Client: How does a small protein grip a surface crowded with arginines and lysines, where greasy side chains lie scattered among the positive charges? My target is small ribosomal subunit protein uS7 from Blochmanniella pennsylvanica.

Target sequence: MPRRRIVTKRNILPDPRFGSDLLAKFINILMLNGKKSTAESIVYSALDSLFRRSNKNCLEAFEIALNNVRPVVEVKSRRVGGSTYQVPVEVRLVRRNTLAMRWIIEAARKRNDKSMELRLASELLDAIEGKGHAVKKREEIHRIAESNKAFAHYRW

Starting minibinder, 94 residues: HHDDDDDDRRRVGAVVTKGLLPYAELVRRYRREGDEDLVTAAWDLVDRVMDFAEEHAPGDEEANRLIDRVYEGEDGNLDAVADALREMRRYFNQ

Computed backbone of the complex, before any changes:
């Protein structure tokens, strides 16, 4: 078996262990520091830890965590009549997974566990339970959008 | 003003064009230095350009398709983002 996965710069192959496009995307976002094999090892170790701690199928657990972090609305600044408003807008479908994955990775990096795979496992486990820093980020974005709903008619 | 369709398209074309070199420089520095903050800065730049295009080309189906292509490249394919931005430049400058 190859010891390294080759990812083309334009297309993402499914992950080699589960055949998941979602996991392949997650691995690529984590890999932005340049080592695909290191990112794959971290993700697969985190999923093994998540399975042991949650007793759920790895892909099912990952998808539950991701679903609890995905935003559906956000605010964007809009200039109307010389004034600037925070306008609630729907998050594009193609961005929802990317934002959720970025927030999970960012939250995991700030944790105090010994290794990145343990940090990811803990954040993913918290996200499954509807808690953790990534879920709190989603809740904050949604709360800000709700508090600005009066400006929804400025939406483009 | 901002209700002039030709003027809005010209402004979107200019914003996309002005974003290309800074984006490429951030990516080049990231590849050399490995600093994740450079990728974050690159995504923030792209998001501001896309926000401007969304605001000033509402209801443009081709623009929306191109914006989605840019966002699809934000899964870590930095060169795909550049390709999509160049296609947007071509679209808005024709």
């Amino acid at each position: 078996m190859p010891r390294r996965r080759i990812v083309t710069k334009r297309n993402i192959l499914p992950d080699p262990r589960f055949g998941s496009d979602l996991l392949a995307k997650f691995i690529n976002i984590l890999m932005l520091n340049g080592k695909k094999s290191t990112a794959e090892s971290i993700v697969y170790s985190a999923l093994d830890s998540l399975f042991r701690r949650s007793n759920k199928n790895c892909l099912e657990a990952f998808e539950i965590a991701l679903n609890n972090v995905r935003p559906v609305v956000e605010v964007k600044s809009r200039r109307v009549g010389g004034s600037t408003y925070q306008v609630p807008v729907e998050v594009r479908l193609v961005r929802r997974n990317t934002l959720a994955m970025r927030w999970i990775i960012e939250a995991a990096r700030k944790r105090n566990d010994k290794s990145m795979e343990l940090r990811l496992a803990s954040e993913l486990l918290d996200a499954i339970e509807g808690k953790g820093h990534a879920v709190k980020k989603r809740e904050e974005i949604h709360r800000i959008a709700e508090s600005n709903k009066a400006f929804a008619h400025y939406r483009w | 003003h901002h209700d002039d369709d030709d003027d809005d398209r010209r402004r979107v074309g200019a914003v996309v064009t002005k974003g290309l070199l800074p984006y490429a420089e951030l990516v080049r520095r990231y590849r050399r230095e490995g600093d994740e903050d450079l990728v974050t800065a690159a995504w923030d730049l792209v998001d501001r350009v896309m926000d401007f295009a969304e605001e000033h080309a509402p209801g443009d189906e081709e623009a929306n398709r191109l914006i989605d292509r840019v966002y699809e490249g934000e899964d870590g394919n930095l060169d795909a983002v550049a390709d999509a931005l160049r296609e947007m430049r071509r679209y808005f400058n024709q």

Consultant: Those basic side chains offer both charged tips to pair with and hydrocarbon stems to lean on. Every structure and binding effect we discuss is predicted; none comes from measurement.

Client: Round one swaps W43F, E55A and D75A into the binder. Trp43 rests on target Arg102, Glu55 pairs with target Arg78, and Asp75 lies against target Ile12 and Lys25. Does this help or hurt?

Consultant: It is predicted to help, and becomes the current lead. The binder shifts: Phe43 keeps target Arg102, Ala55 meets target Arg78 and Trp156, and Ala75 meets target Lys25 and Ile29. Removing a charge from beside isoleucines may pay, though no swap earns individual credit.

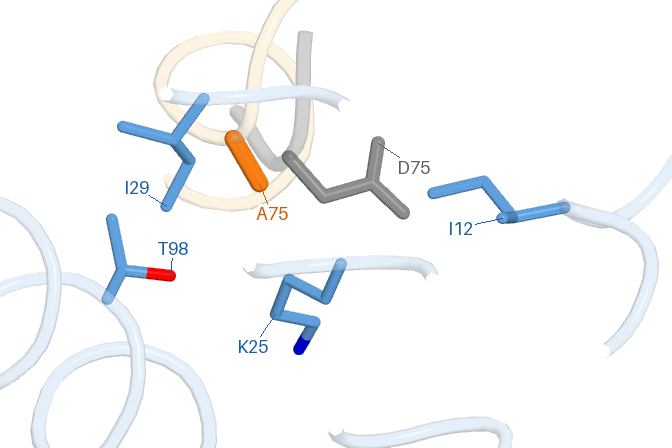
D75A near target Ile12, Lys25, Ile29 and Thr98, with the old side chain gray, the new one orange and target residues blue. Each close-up shows one of several predicted models, with close polar atoms joined by dashes; the text follows the consensus of the predictions, so the two can differ.

Client: Next are G59E and G76I. Loop residue Gly59 has no stable contact, while Gly76 in helix 3 grazes target Asn28, Ile29 and Leu32. Is this variant worse at binding than the current lead?

Consultant: No, it is predicted to be better, so both swaps stay. Ile76 reaches target Ile12, and Glu59 finds no partner. Binder Glu54 and Ala75 gain backbone hydrogen bonds to target Trp156 and Asn28, respectively. The added hydrophobic contact seems the likelier cause.

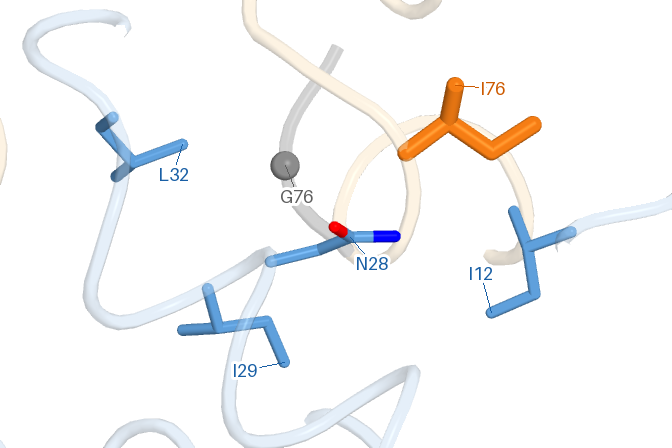
G76I with target Ile12, Asn28, Ile29 and Leu32.

Client: In helix 3, Asp68 forms a salt bridge with target Arg92 and touches target Val94; Arg69 skims target Val7. With D68W and R69V, is binding less or more avid?

Consultant: Far less avid, by prediction. Trp68 retains target Val94 but loses the bridge, and Val69 has no lasting contact. Depriving target Arg92 of a polar partner is probably costly.

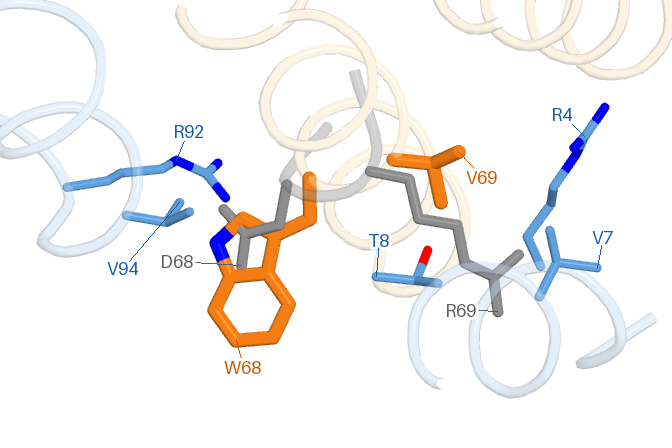
D68W and R69V with target Val7, Arg92 and Val94.

Client: Ala55 in helix 2 touches target Arg78 and Trp156, and Glu74 in helix 3 pairs with target Arg102. Do A55W and E74Y improve affinity?

Consultant: No, predicted affinity drops. Trp55 keeps the same neighbors, while Tyr74 trades the salt bridge for contact with target Thr98. I suspect the lost charge pair, although bulk at 55 could contribute.

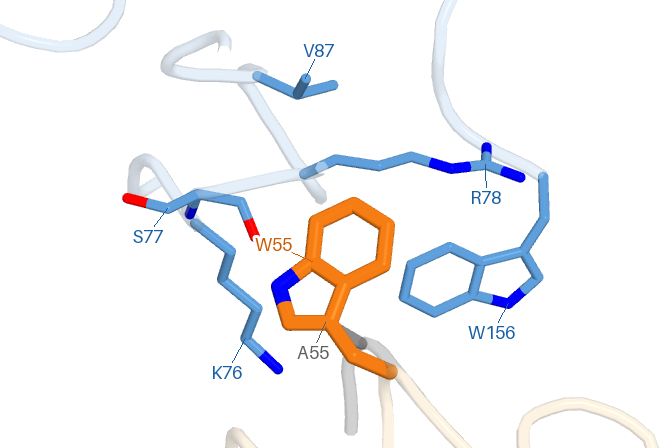
A55W with target Lys76, Arg78 and Trp156.

Client: Consider E36P, D68N and A80P. Glu36 in helix 2 pairs with target Arg109, Asp68 with target Arg92, and Ala80 in helix 4 has no regular partner. Are these likely to hurt?

Consultant: No, the modelled interaction stays about the same, and the current lead stands. Pro36 lies against target Leu32 and Arg109, and Pro80 against target Arg10. Asn68 hydrogen-bonds to target Arg92, suggesting that a neutral polar partner can serve there, unless the other swaps mask a loss.

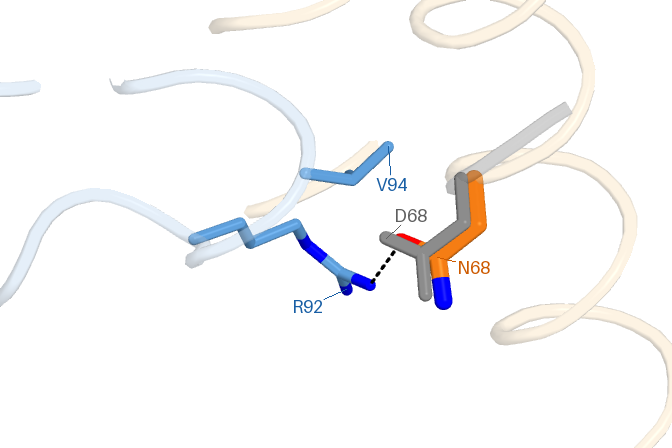
D68N with target Arg92 and Val94.

Client: A55R and E74L again replace the alanine beside target Arg78 and Trp156 and the glutamate paired with target Arg102. Verdict?

Consultant: Detrimental, the prediction says. Arg55 keeps only target Trp156, and Leu74 merely brushes target Ile29 and Arg102. Losing the bridge and adding positive charge near a basic surface could both matter.

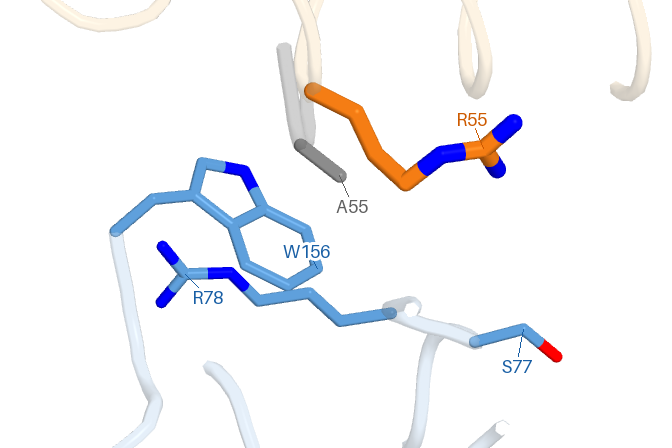
A55R with target Ser77, Arg78 and Trp156.

Client: Asp47 in helix 2 bridges target Arg95 and Arg102. Ala75 sits against target Lys25 and Ile29, with a backbone hydrogen bond to target Asn28. Do D47E and A75D help or hurt?

Consultant: They are predicted to hurt badly. No reliable binding arrangement emerges, so contacts cannot explain it. The longer acid may fit poorly between the arginines, or restoring charge at 75 may spoil a partly greasy patch.

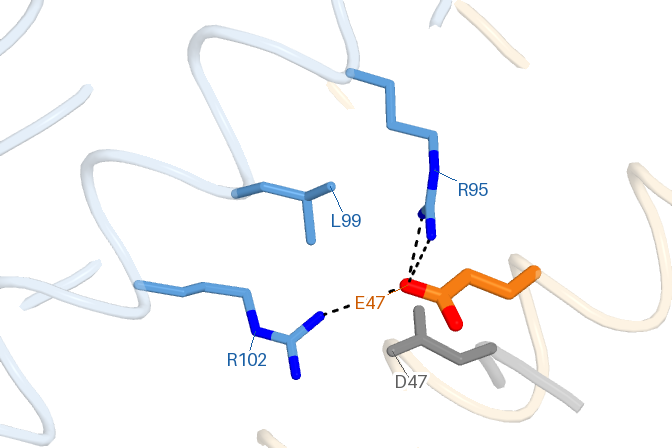
D47E with target Arg95, Leu99 and Arg102.

Client: This round has E62Q in helix 3 and E87D in helix 4, where neither glutamate holds the target. Is the variant worse?

Consultant: No, it is computed to be roughly equivalent, and is not kept. Neither replacement engages the target, which probably explains the indifference.

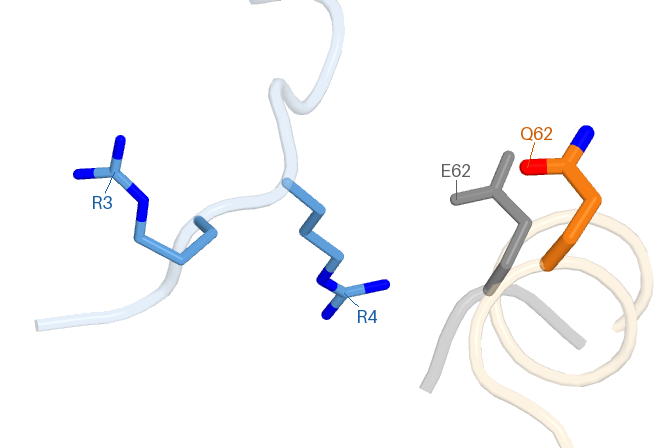
E62Q with target Arg3 and Arg4.

Client: Now take N64S, E72Q and E87D. In helix 3, Asn64 hydrogen-bonds to target Arg92 and Glu72 leans on target Val94; Glu87 has no partner. Less or more avid?

Consultant: About equally avid in the prediction, so the current lead remains. Ser64 still hydrogen-bonds to target Arg92, Gln72 still covers target Val94, and Asp87 stays unengaged. The replacements apparently do the same jobs.

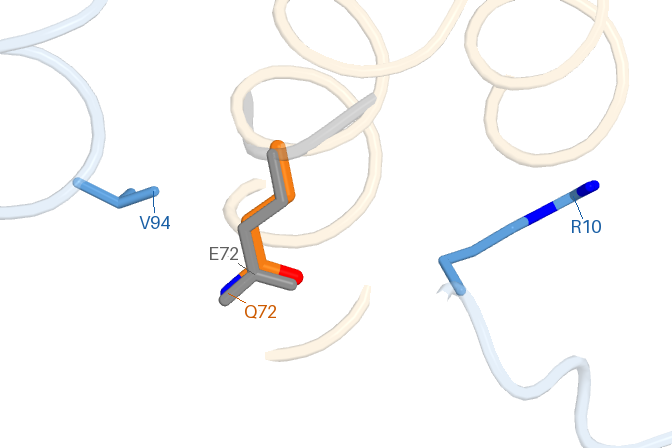
E72Q with target Arg10 and Val94.

Client: Arg65 in helix 3 lacks a consistent contact, and Ile76 touches target Ile12. Could you tell me whether R65Y and I76M improve affinity?

Consultant: No, expected affinity is steady, and neither is adopted. Tyr65 meets target Arg5, which also pairs with binder Glu62, while Met76 spans target Arg10 and Ile12. Either hydrophobic residue seems adequate at 76; the extra contacts bring no evident gain.

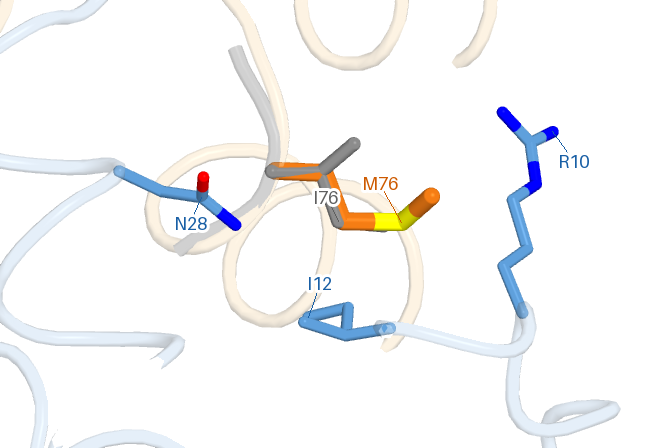
I76M with target Arg10, Ile12 and Asn28.

Client: Tyr30 in helix 1 lies over target Leu32 and Asn33, hydrogen-bonding to the latter. Phe43 in helix 2 touches target Leu32 and Arg102. Are Y30H and F43E likely to hurt?

Consultant: Yes, they are expected to. His30 keeps similar contacts. Glu43 gains a salt bridge to target Arg102, but leaves target Leu32 and approaches target Glu106. Repulsion and lost aromatic packing may outweigh the new bridge.

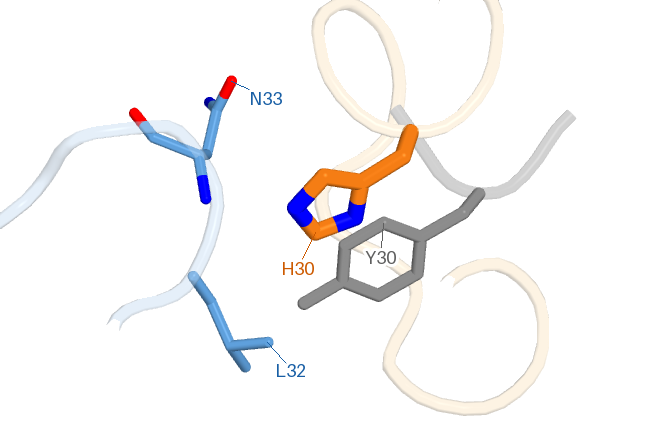
Y30H with target Leu32 and Asn33.

Client: F43Q replaces that same ring on target Leu32 and Arg102, and E72D shortens the side chain on target Val94. Your verdict?

Consultant: Detrimental, as modelled. Gln43 keeps only target Arg102, and Asp72 scarcely reaches target Val94. Both thin the nonpolar contact, a plausible cause that needs no charge repulsion.

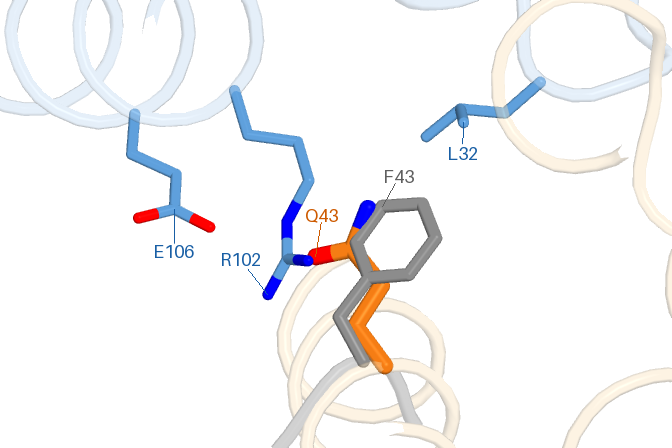
F43Q with target Leu32, Arg102 and Glu106.

Client: Glu54 in helix 2 bridges target Lys76 and Arg92 and has a backbone hydrogen bond to target Trp156. Ala55 touches target Arg78 and Trp156. Do E54A and A55E help or hurt?

Consultant: They hurt predicted binding. Ala54 loses both bridges, while Glu55 gains one to target Arg78. Net charge is unchanged, which suggests that the acid's placement is what counts.

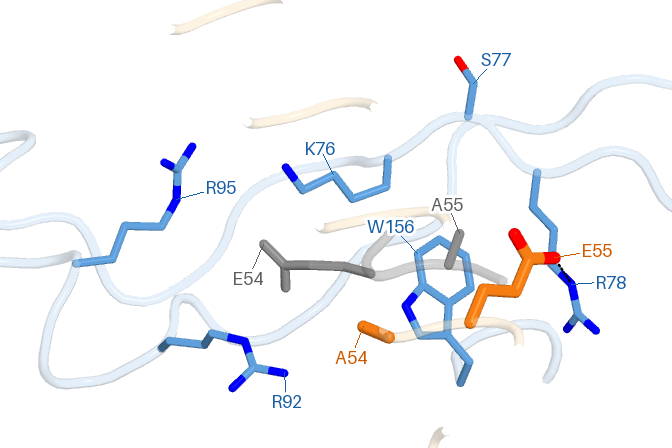
E54A and A55E with target Lys76, Arg78, Arg92 and Trp156.

Client: Glu36 pairs with target Arg109, and Ile67 in helix 3 presses on target Arg92. Is the variant with E36A and I67V worse than the current lead?

Consultant: No, it is predicted to be better, and takes over. Ala36 nestles against target Leu32 and Arg109, and Val67 keeps target Arg92. Binder Thr40 now touches target Glu106, and binder Asp44 pairs with target Arg102. Smaller side chains may let the helices settle better, but the two effects cannot be separated.

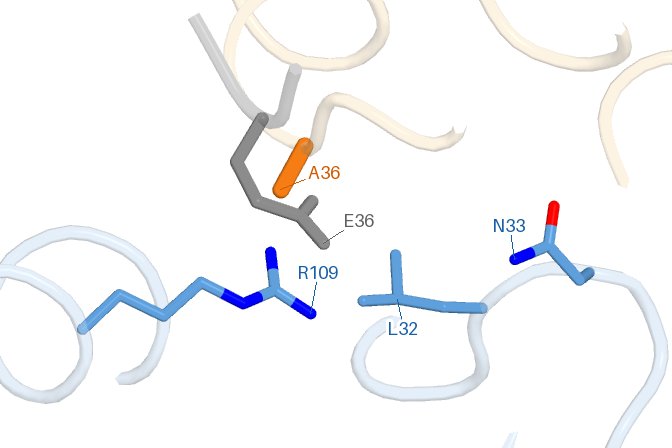
E36A with target Leu32, Asn33 and Arg109.

Client: E74N changes the acid paired with target Arg102, and A80W changes an alanine without a firm contact. Does this variant bind less or more avidly?

Consultant: Less avidly, by prediction. Asn74 touches target Thr98 and hydrogen-bonds to target Arg102, while Trp80 only grazes target Arg10. Here a neutral hydrogen bond seems a poor substitute for a charge pair.

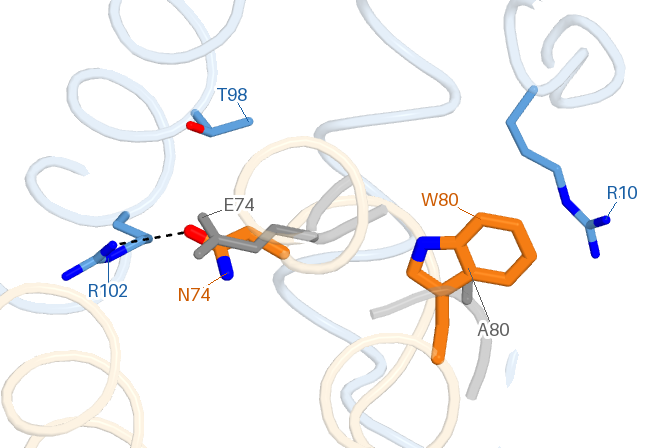
E74N and A80W with target Arg10, Thr98 and Arg102.

Client: Asn64 hydrogen-bonds to target Arg92, and Asp83 in helix 4 has no settled partner. Do N64I and D83W improve affinity?

Consultant: No, computed affinity drops sharply. Ile64 hardly reaches target Arg92, and Trp83 stays unengaged. The binder shifts, and its Glu54, Val67 and Tyr71 all stop packing against that arginine. Hydrogen bonding from position 64 may hold this cluster together.

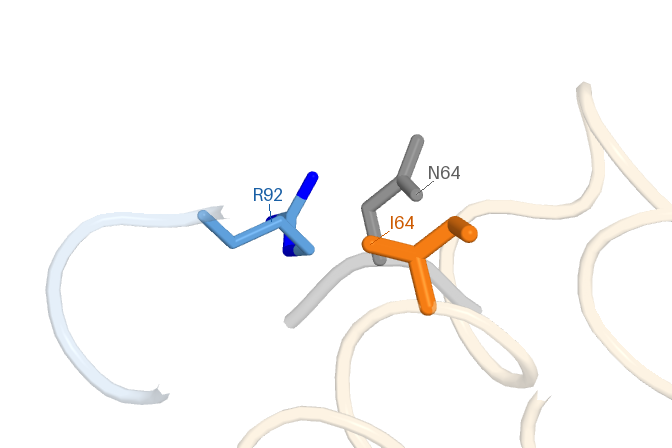
N64I with target Arg92.

Client: Which design comes out best overall?

Consultant: The one carrying E36A, W43F, E55A, G59E, I67V, D75A and G76I. It is predicted to bind far better than the start, with a confidently modelled interface.

Its sequence: HHDDDDDDRRRVGAVVTKGLLPYAELVRRYRREGDADLVTAAFDLVDRVMDFAEAHAPEDEEANRLVDRVYEGEAINLDAVADALREMRRYFNQ

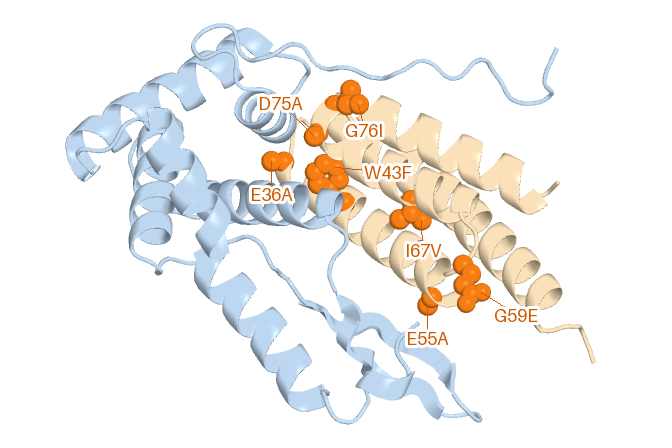
The whole final complex, with the target pale blue, the binder pale orange and side chains that differ from the start as orange spheres.

Client: So what does this target want from a binder?

Consultant: The predictions favor precisely placed acids on helices 2 and 3. Binder Asp44, Asp47 and Glu74 face target Arg102, with Asp47 also reaching target Arg95, while binder Asp51 and Glu54 face target Lys76. Target Arg92 is surrounded by the binder's Glu54, Val67, Tyr71 and two polar partners: asparagine or serine at 64, and aspartate or asparagine at 68.

Between the charges, they favor nonpolar contact from the binder: an aromatic ring at 43, Tyr30 over target Leu32, alanines at 36, 55 and 75, isoleucine or methionine at 76, and enough length at 72 to reach target Val94.

They disfavor removing the binder's acids at 54 or 74, putting greasy residues at 64 or 68, making 43 glutamate or glutamine, and combining a longer acid at 47 with aspartate at 75. Because the swaps come in groups, each single-position preference remains an inference.